How does a small protein grip a pair of helices whose exposed face is mostly leucine and alanine, with charged side chains around the rim? It has to cover the nonpolar surface while leaving those charges with either water or a partner. That is the problem posed by this site on an isomerase from Streptomyces termitum.

Target sequence: MPQIAVDHSAPLDRRGFALALHALLAEATGVPAAACTTRFRRVEEAFTGTGTAERAVAHVDIVLRYGRHDDAKRRISKAVLALLRGHLAPPGDARLSVEIRDFENSYVEG

The starting design, an 87-residue minibinder: MASFSFFGLNASPEGLKKRYKELKKEFEELVEKAKNGELSSKEIKKKAAYILAKFALAGSGDDSPESFKSFLDEAAELISELKKVIQ

The two are predicted to dock like this:
Amino acid sequence: MPQIAVDHSAPLDRRGFALALHALLAEATGVPAAACTTRFRRVEEAFTGTGTAERAVAHVDIVLRYGRHDDAKRRISKAVLALLRGHLAPPGDARLSVEIRDFENSYVEG
Amino acid sequence: MASFSFFGLNASPEGLKKRYKELKKEFEELVEKAKNGELSSKEIKKKAAYILAKFALAGSGDDSPESFKSFLDEAAELISELKKVIQ
């Protein structure tokens, strides 16, 4: 049931990242890799901070069942960040971010 | 001393030592395959990133007992080498 969305403009090995991410999340959470869904969305333009030029970005949003402490979610986020960096194509100066959120009680899947 | 289950991970000193030994072995195997020309540079980068991610999951901490210091110093060196690979 983990739901993952990846917004990126930086070139990314999408399939390689999704497979590795699902395996990593299974190890970290005990949820089977087969229960993970990752969607990729291409960012057409990104501007960061005070720069006027476009900046390569990649953001991973992960939604999990609630009940984990913040330190556990932070460790998973750091692990996913390392994994993301390893699947980006050069150049390695993209701005990267990872966030983990809990599902709301309204979450249902078919 | 608190022990946290992290779905197969043990945060106790003994669990961290076991985790480190496993990750060190994975790194050594990666180095051997790289030396033998068995992996492309992209494959090496991805495998190194996965090992580094596993170190982050373990959360090797600054608040570990002094009896752990040499182990943590070795872990820090491996983490540093892995970060160079995925730059």

The binder lays its second helix across the site, with further contacts from a loop and its other helices. Every structure here is a computed model and every outcome a prediction, not a measurement. Each round alters the running best, initially the starting design, and swaps carry forward only if they improve on it.

The first round is A53K. Binder Ala53, on the second helix, rests against target Leu24 and Ala79. The variant is a far poorer predicted binder, and the model cannot place it reliably. A long, charged side chain probably finds neither room nor solvation there.

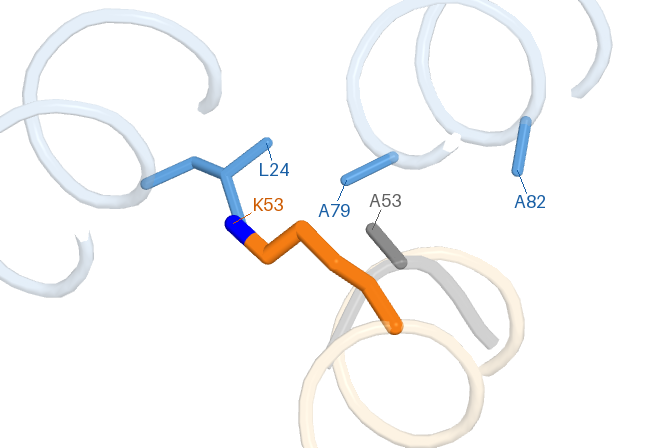
A53K overlaid on the earlier pose, with the old side chain gray, the new one orange, and target Leu24, Ala79 and Ala82 blue. These views use one predicted model apiece and draw its polar contacts as dashes; the description keeps to bonds found in a majority of the models.

A53V puts a branched hydrocarbon at the same position, facing target Leu24 and Ala79. This is predicted to diminish binding sharply. No convincing complex emerges, which suggests that bulk is a problem even without charge.

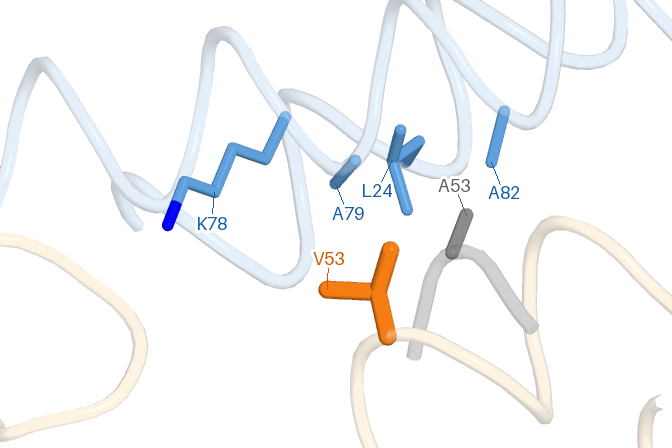
A53V overlaid on the earlier pose, near target Leu24 and Ala79.

G8I replaces a binder loop glycine that has no lasting contact with the target. It scores below the running best. Isoleucine finds no partner either. Binder Ser5 gains a hydrogen bond to the backbone of target Ala28, but binder Phe7, Leu52 and Ile86 lose their packing on target Ala28, Ala82 and Arg85, respectively. The loop may depend on glycine's flexibility.

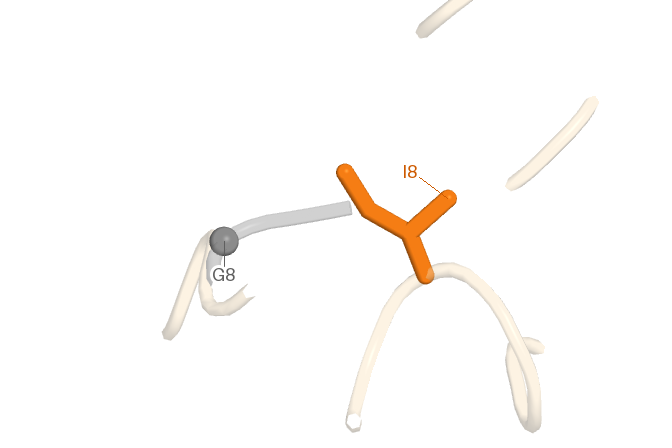
G8I, with the old binder overlaid on the new pose and no target residue close enough to draw.

K54N changes a lysine on the binder's second helix that lies against target Glu27. The swap is predicted to be strongly deleterious, leaving the binding mode uncertain. Asparagine lacks both lysine's hydrocarbon stem and its positive charge, and suits helices poorly; any of these could contribute.

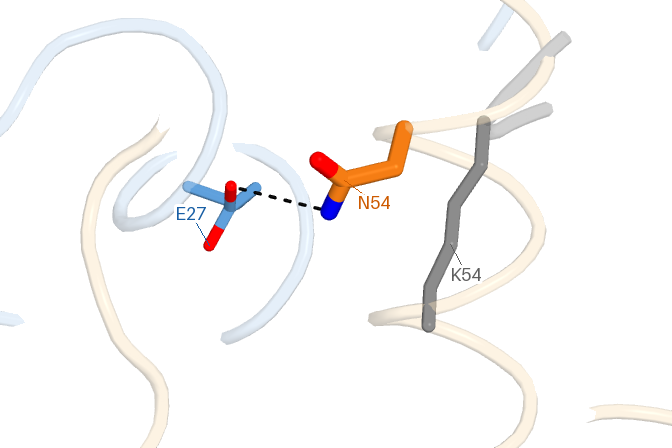
K54N beside target Glu27.

The next round pairs F7Q with A53I. Binder Phe7 reaches from the loop to target Ala28 and Thr29, while binder Ala53 meets target Leu24 and Ala79. The result is expected to be a much weaker binder, and it has no dependable placement. Crowding at position 53 would fit the earlier rounds, but losing the aromatic ring may also matter.

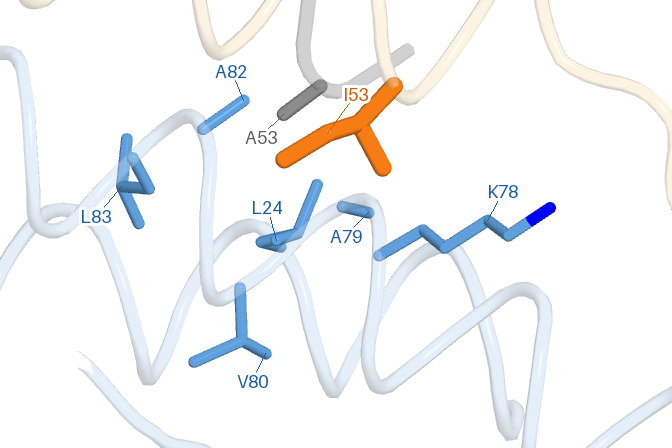
A53I overlaid on the earlier pose, among target Leu24, Ala79 and Leu83.

G59D puts an acid in place of a binder loop glycine that only grazes target Arg75. It gives a poorer predicted binder. Aspartate also just brushes the arginine, forming no salt bridge, and the same outlying packing is lost as with G8I. A nearby opposite charge apparently does not repay disturbing this loop.

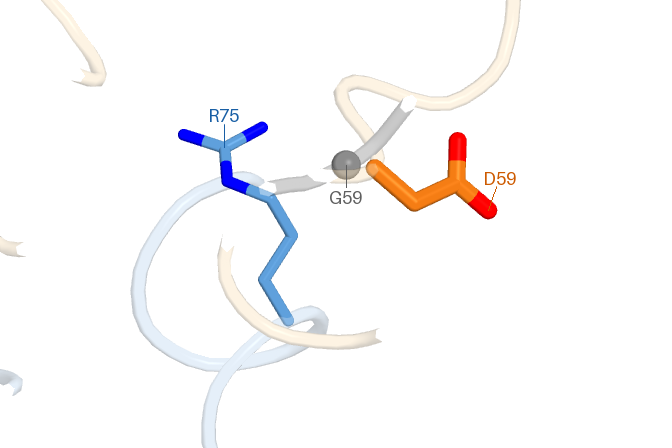
G59D near target Arg75.

A53E brings an acid to the binder alanine that touches target Leu24 and Ala79. It scores far below the running best, with no trustworthy pose. Charged and nonpolar replacements have now fared alike, so size is the likeliest shared cause.

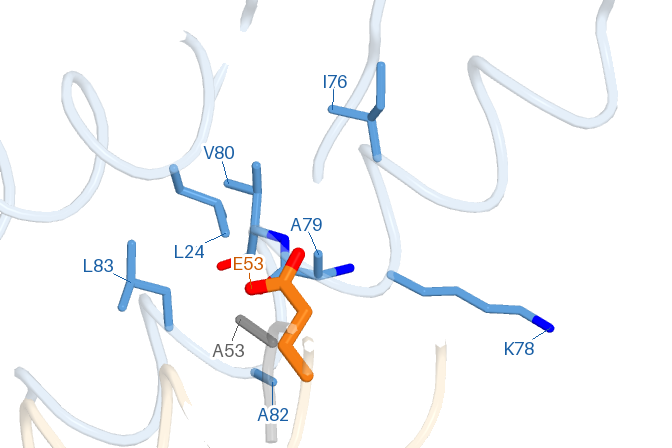
A53E overlaid on the earlier pose, among target Leu24, Ile76, Ala79 and Leu83.

K54I and A56S come together on the second helix, where binder Lys54 contacts target Glu27 and binder Ala56 contacts target Lys78 and Ala79. The pair is predicted to diminish binding. The isoleucine lies against target Leu24 and Glu27, while the serine keeps only target Ala79. Gains elsewhere include a salt bridge from binder Asp63 to target Arg75, but binder Leu52 and Ile86 lose their packing. The gains seemingly fail to cover the losses, though neither swap can be blamed alone.

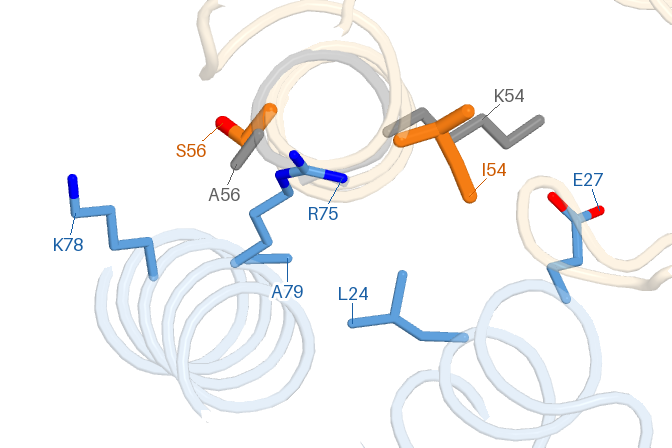
K54I and A56S with target Leu24, Glu27, Lys78 and Ala79.

L57H alters the second-helix leucine that spans both target helices, touching Leu24 and Ala28 on one and Ile76 and Ala79 on the other. A much weaker binder is expected. The binder adopts a different pose, in which histidine retains only target Leu24 and Ala28. A flat, polar ring probably fits this nonpolar hollow badly.

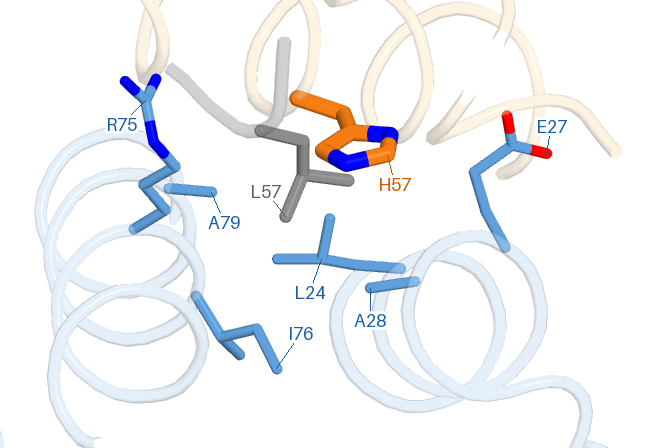
L57H among target Leu24, Ala28, Ile76 and Ala79.

F7Q with L57Q places amides where binder Phe7 meets target Ala28 and Thr29 and where binder Leu57 bridges the helices. This combination scores far below the running best and cannot be docked with confidence. Lost hydrophobic packing at either position, or both, is a plausible cause.

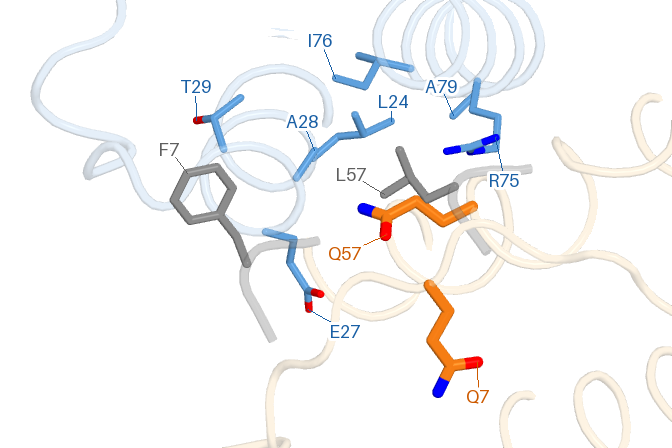
F7Q and L57Q near target Leu24, Ala28, Thr29 and Ile76.

Next come R19K and F68Y. Binder Arg19, on the first helix, forms a salt bridge with target Glu27; binder Phe68, on the third, makes no persistent target contact. Together the swaps are predicted to be deleterious. Neither new residue engages the target, and although binder Ala49 gains contact with target Gly86, binder Phe7, Leu52 and Ile86 lose packing. Lysine may lack the reach for the salt bridge, but an effect of tyrosine on the fold cannot be excluded.

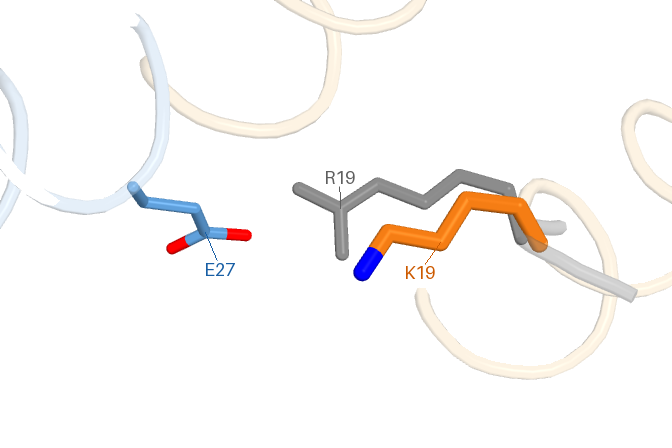
R19K beside target Glu27.

L57I substitutes an isomer for the binder leucine nestled among target Leu24, Ala28, Ile76 and Ala79. It is a far poorer predicted binder, without a well-defined pose. Size and hydrophobicity hardly change, so shape is the likely issue: isoleucine branches closer to the backbone.

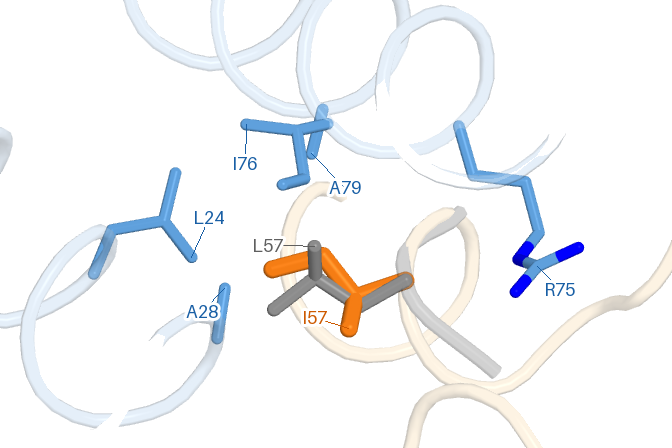
L57I among target Leu24, Ala28, Ile76 and Ala79.

K54R and L57F enlarge both the binder lysine beside target Glu27 and the bridging leucine. They are predicted to diminish binding greatly. Arginine forms a salt bridge with target Glu27, and phenylalanine contacts target Ala28, Arg75 and Ile76, but the pose shifts and binder Lys46 loses its packing on target Asp13 and His87. The ring may be levering the helix out of position.

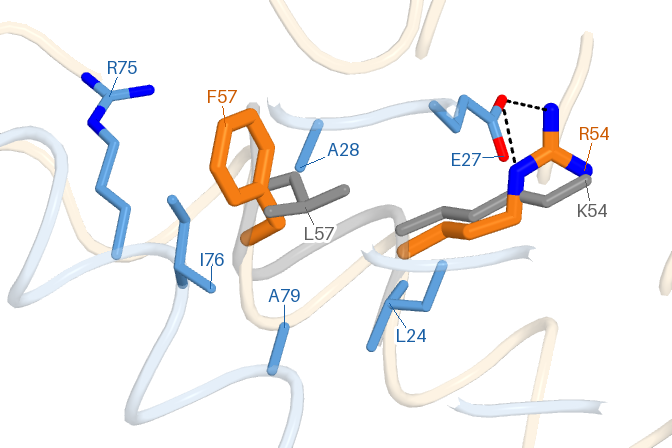
K54R and L57F with target Glu27, Ala28, Arg75 and Ile76.

K54R with L57V again puts arginine by target Glu27, now shortening the side chain between the target helices. The variant scores far below the running best, and its placement is unresolved. Valine branches like isoleucine and may fit poorly for the same reason, although arginine's own effect is not isolated.

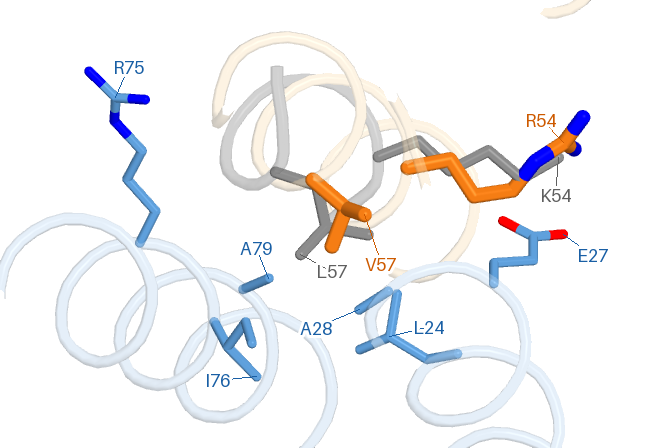
K54R and L57V with target Leu24, Glu27, Ile76 and Ala79.

K45R lies near the start of the second helix, where binder Lys45 touches target Gly86 and hydrogen-bonds to the backbone of target Leu88. The swap is predicted to boost binding, and this design becomes the running best. Arginine rests against target Pro91, and farther along, the backbone of binder Leu57 gains a hydrogen bond with target Arg75. The longer, flat-tipped side chain may cover the target loop better.

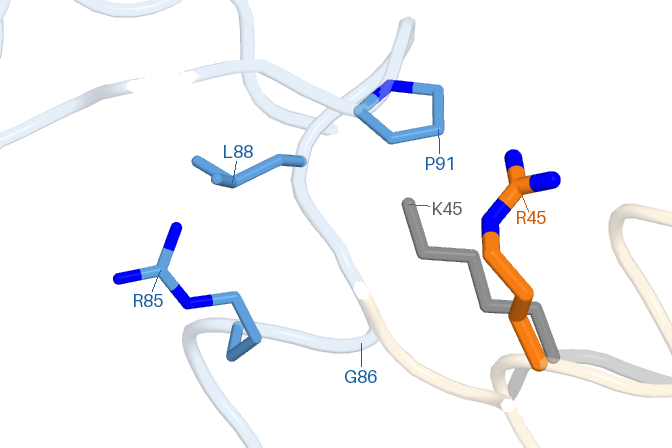
K45R near target Gly86, Leu88 and Pro91.

With Arg45 in the binder, L57Q is tried alone. The leucine contacts target Leu24, Ala28, Ile76 and Ala79, and its backbone bonds to target Arg75. This variant is expected to be a far weaker binder. It sits differently, with glutamine merely skimming target Glu27 and Arg75. Burying an amide in the hollow is probably too costly.

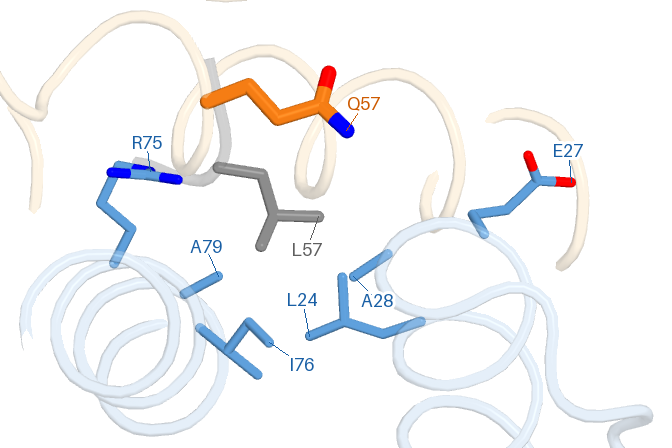
L57Q with target Leu24, Glu27, Arg75 and Ile76.

F6P and A11L change binder loop residues: Phe6 lightly brushes target Glu27, and binder Ala11 has no stable target contact. The pair is predicted to be beneficial and is kept. Neither new residue holds the target, though binder Ala53 now also meets target Leu83. The contacts do not readily explain the gain; either swap might steady the loop.

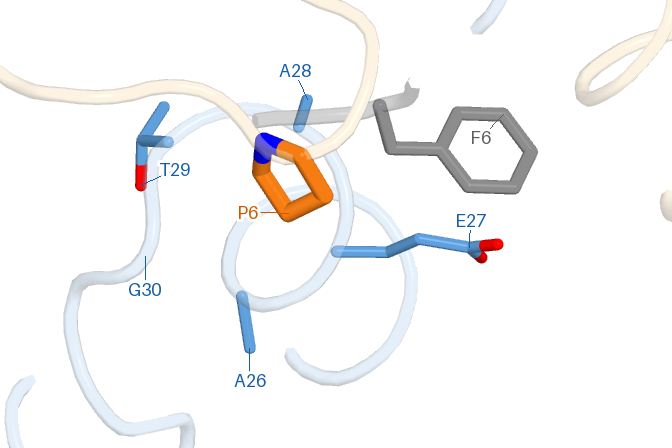
F6P near target Ala26, Glu27, Ala28 and Thr29.

The best design overall carries F6P, A11L and K45R. It is a far better predicted binder than the start, with a confidently modelled interface.

Final sequence: MASFSPFGLNLSPEGLKKRYKELKKEFEELVEKAKNGELSSKEIRKKAAYILAKFALAGSGDDSPESFKSFLDEAAELISELKKVIQ

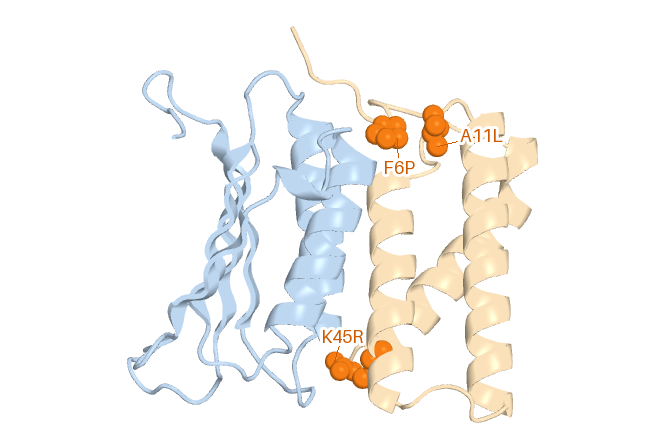
The final complex, with the target pale blue, the binder pale orange and the changed side chains as orange spheres.

The predictions favor a binder helix with a closely fitted nonpolar center: small Ala53 against target Leu24, Ala79 and Leu83, and Leu57 between the target helices. Binder Tyr50, Leu52 and Ala56 extend that surface, flanked by Phe7 and Ile86, though none was varied alone. At the rim, they favor arginine at binder position 45, reaching target Leu88 and Pro91, and keeping binder Lys54. Positive side chains also meet the target's acids, with binder Arg19 pairing with target Glu27, and binder Lys42 and Lys46 with target Asp13. In the binder's loops, Pro6 and Leu11 are favored as a pair, along with the glycines at 8 and 59. Above all, the predictions argue against added bulk at binder position 53, and against polar, aromatic or beta-branched side chains at 57.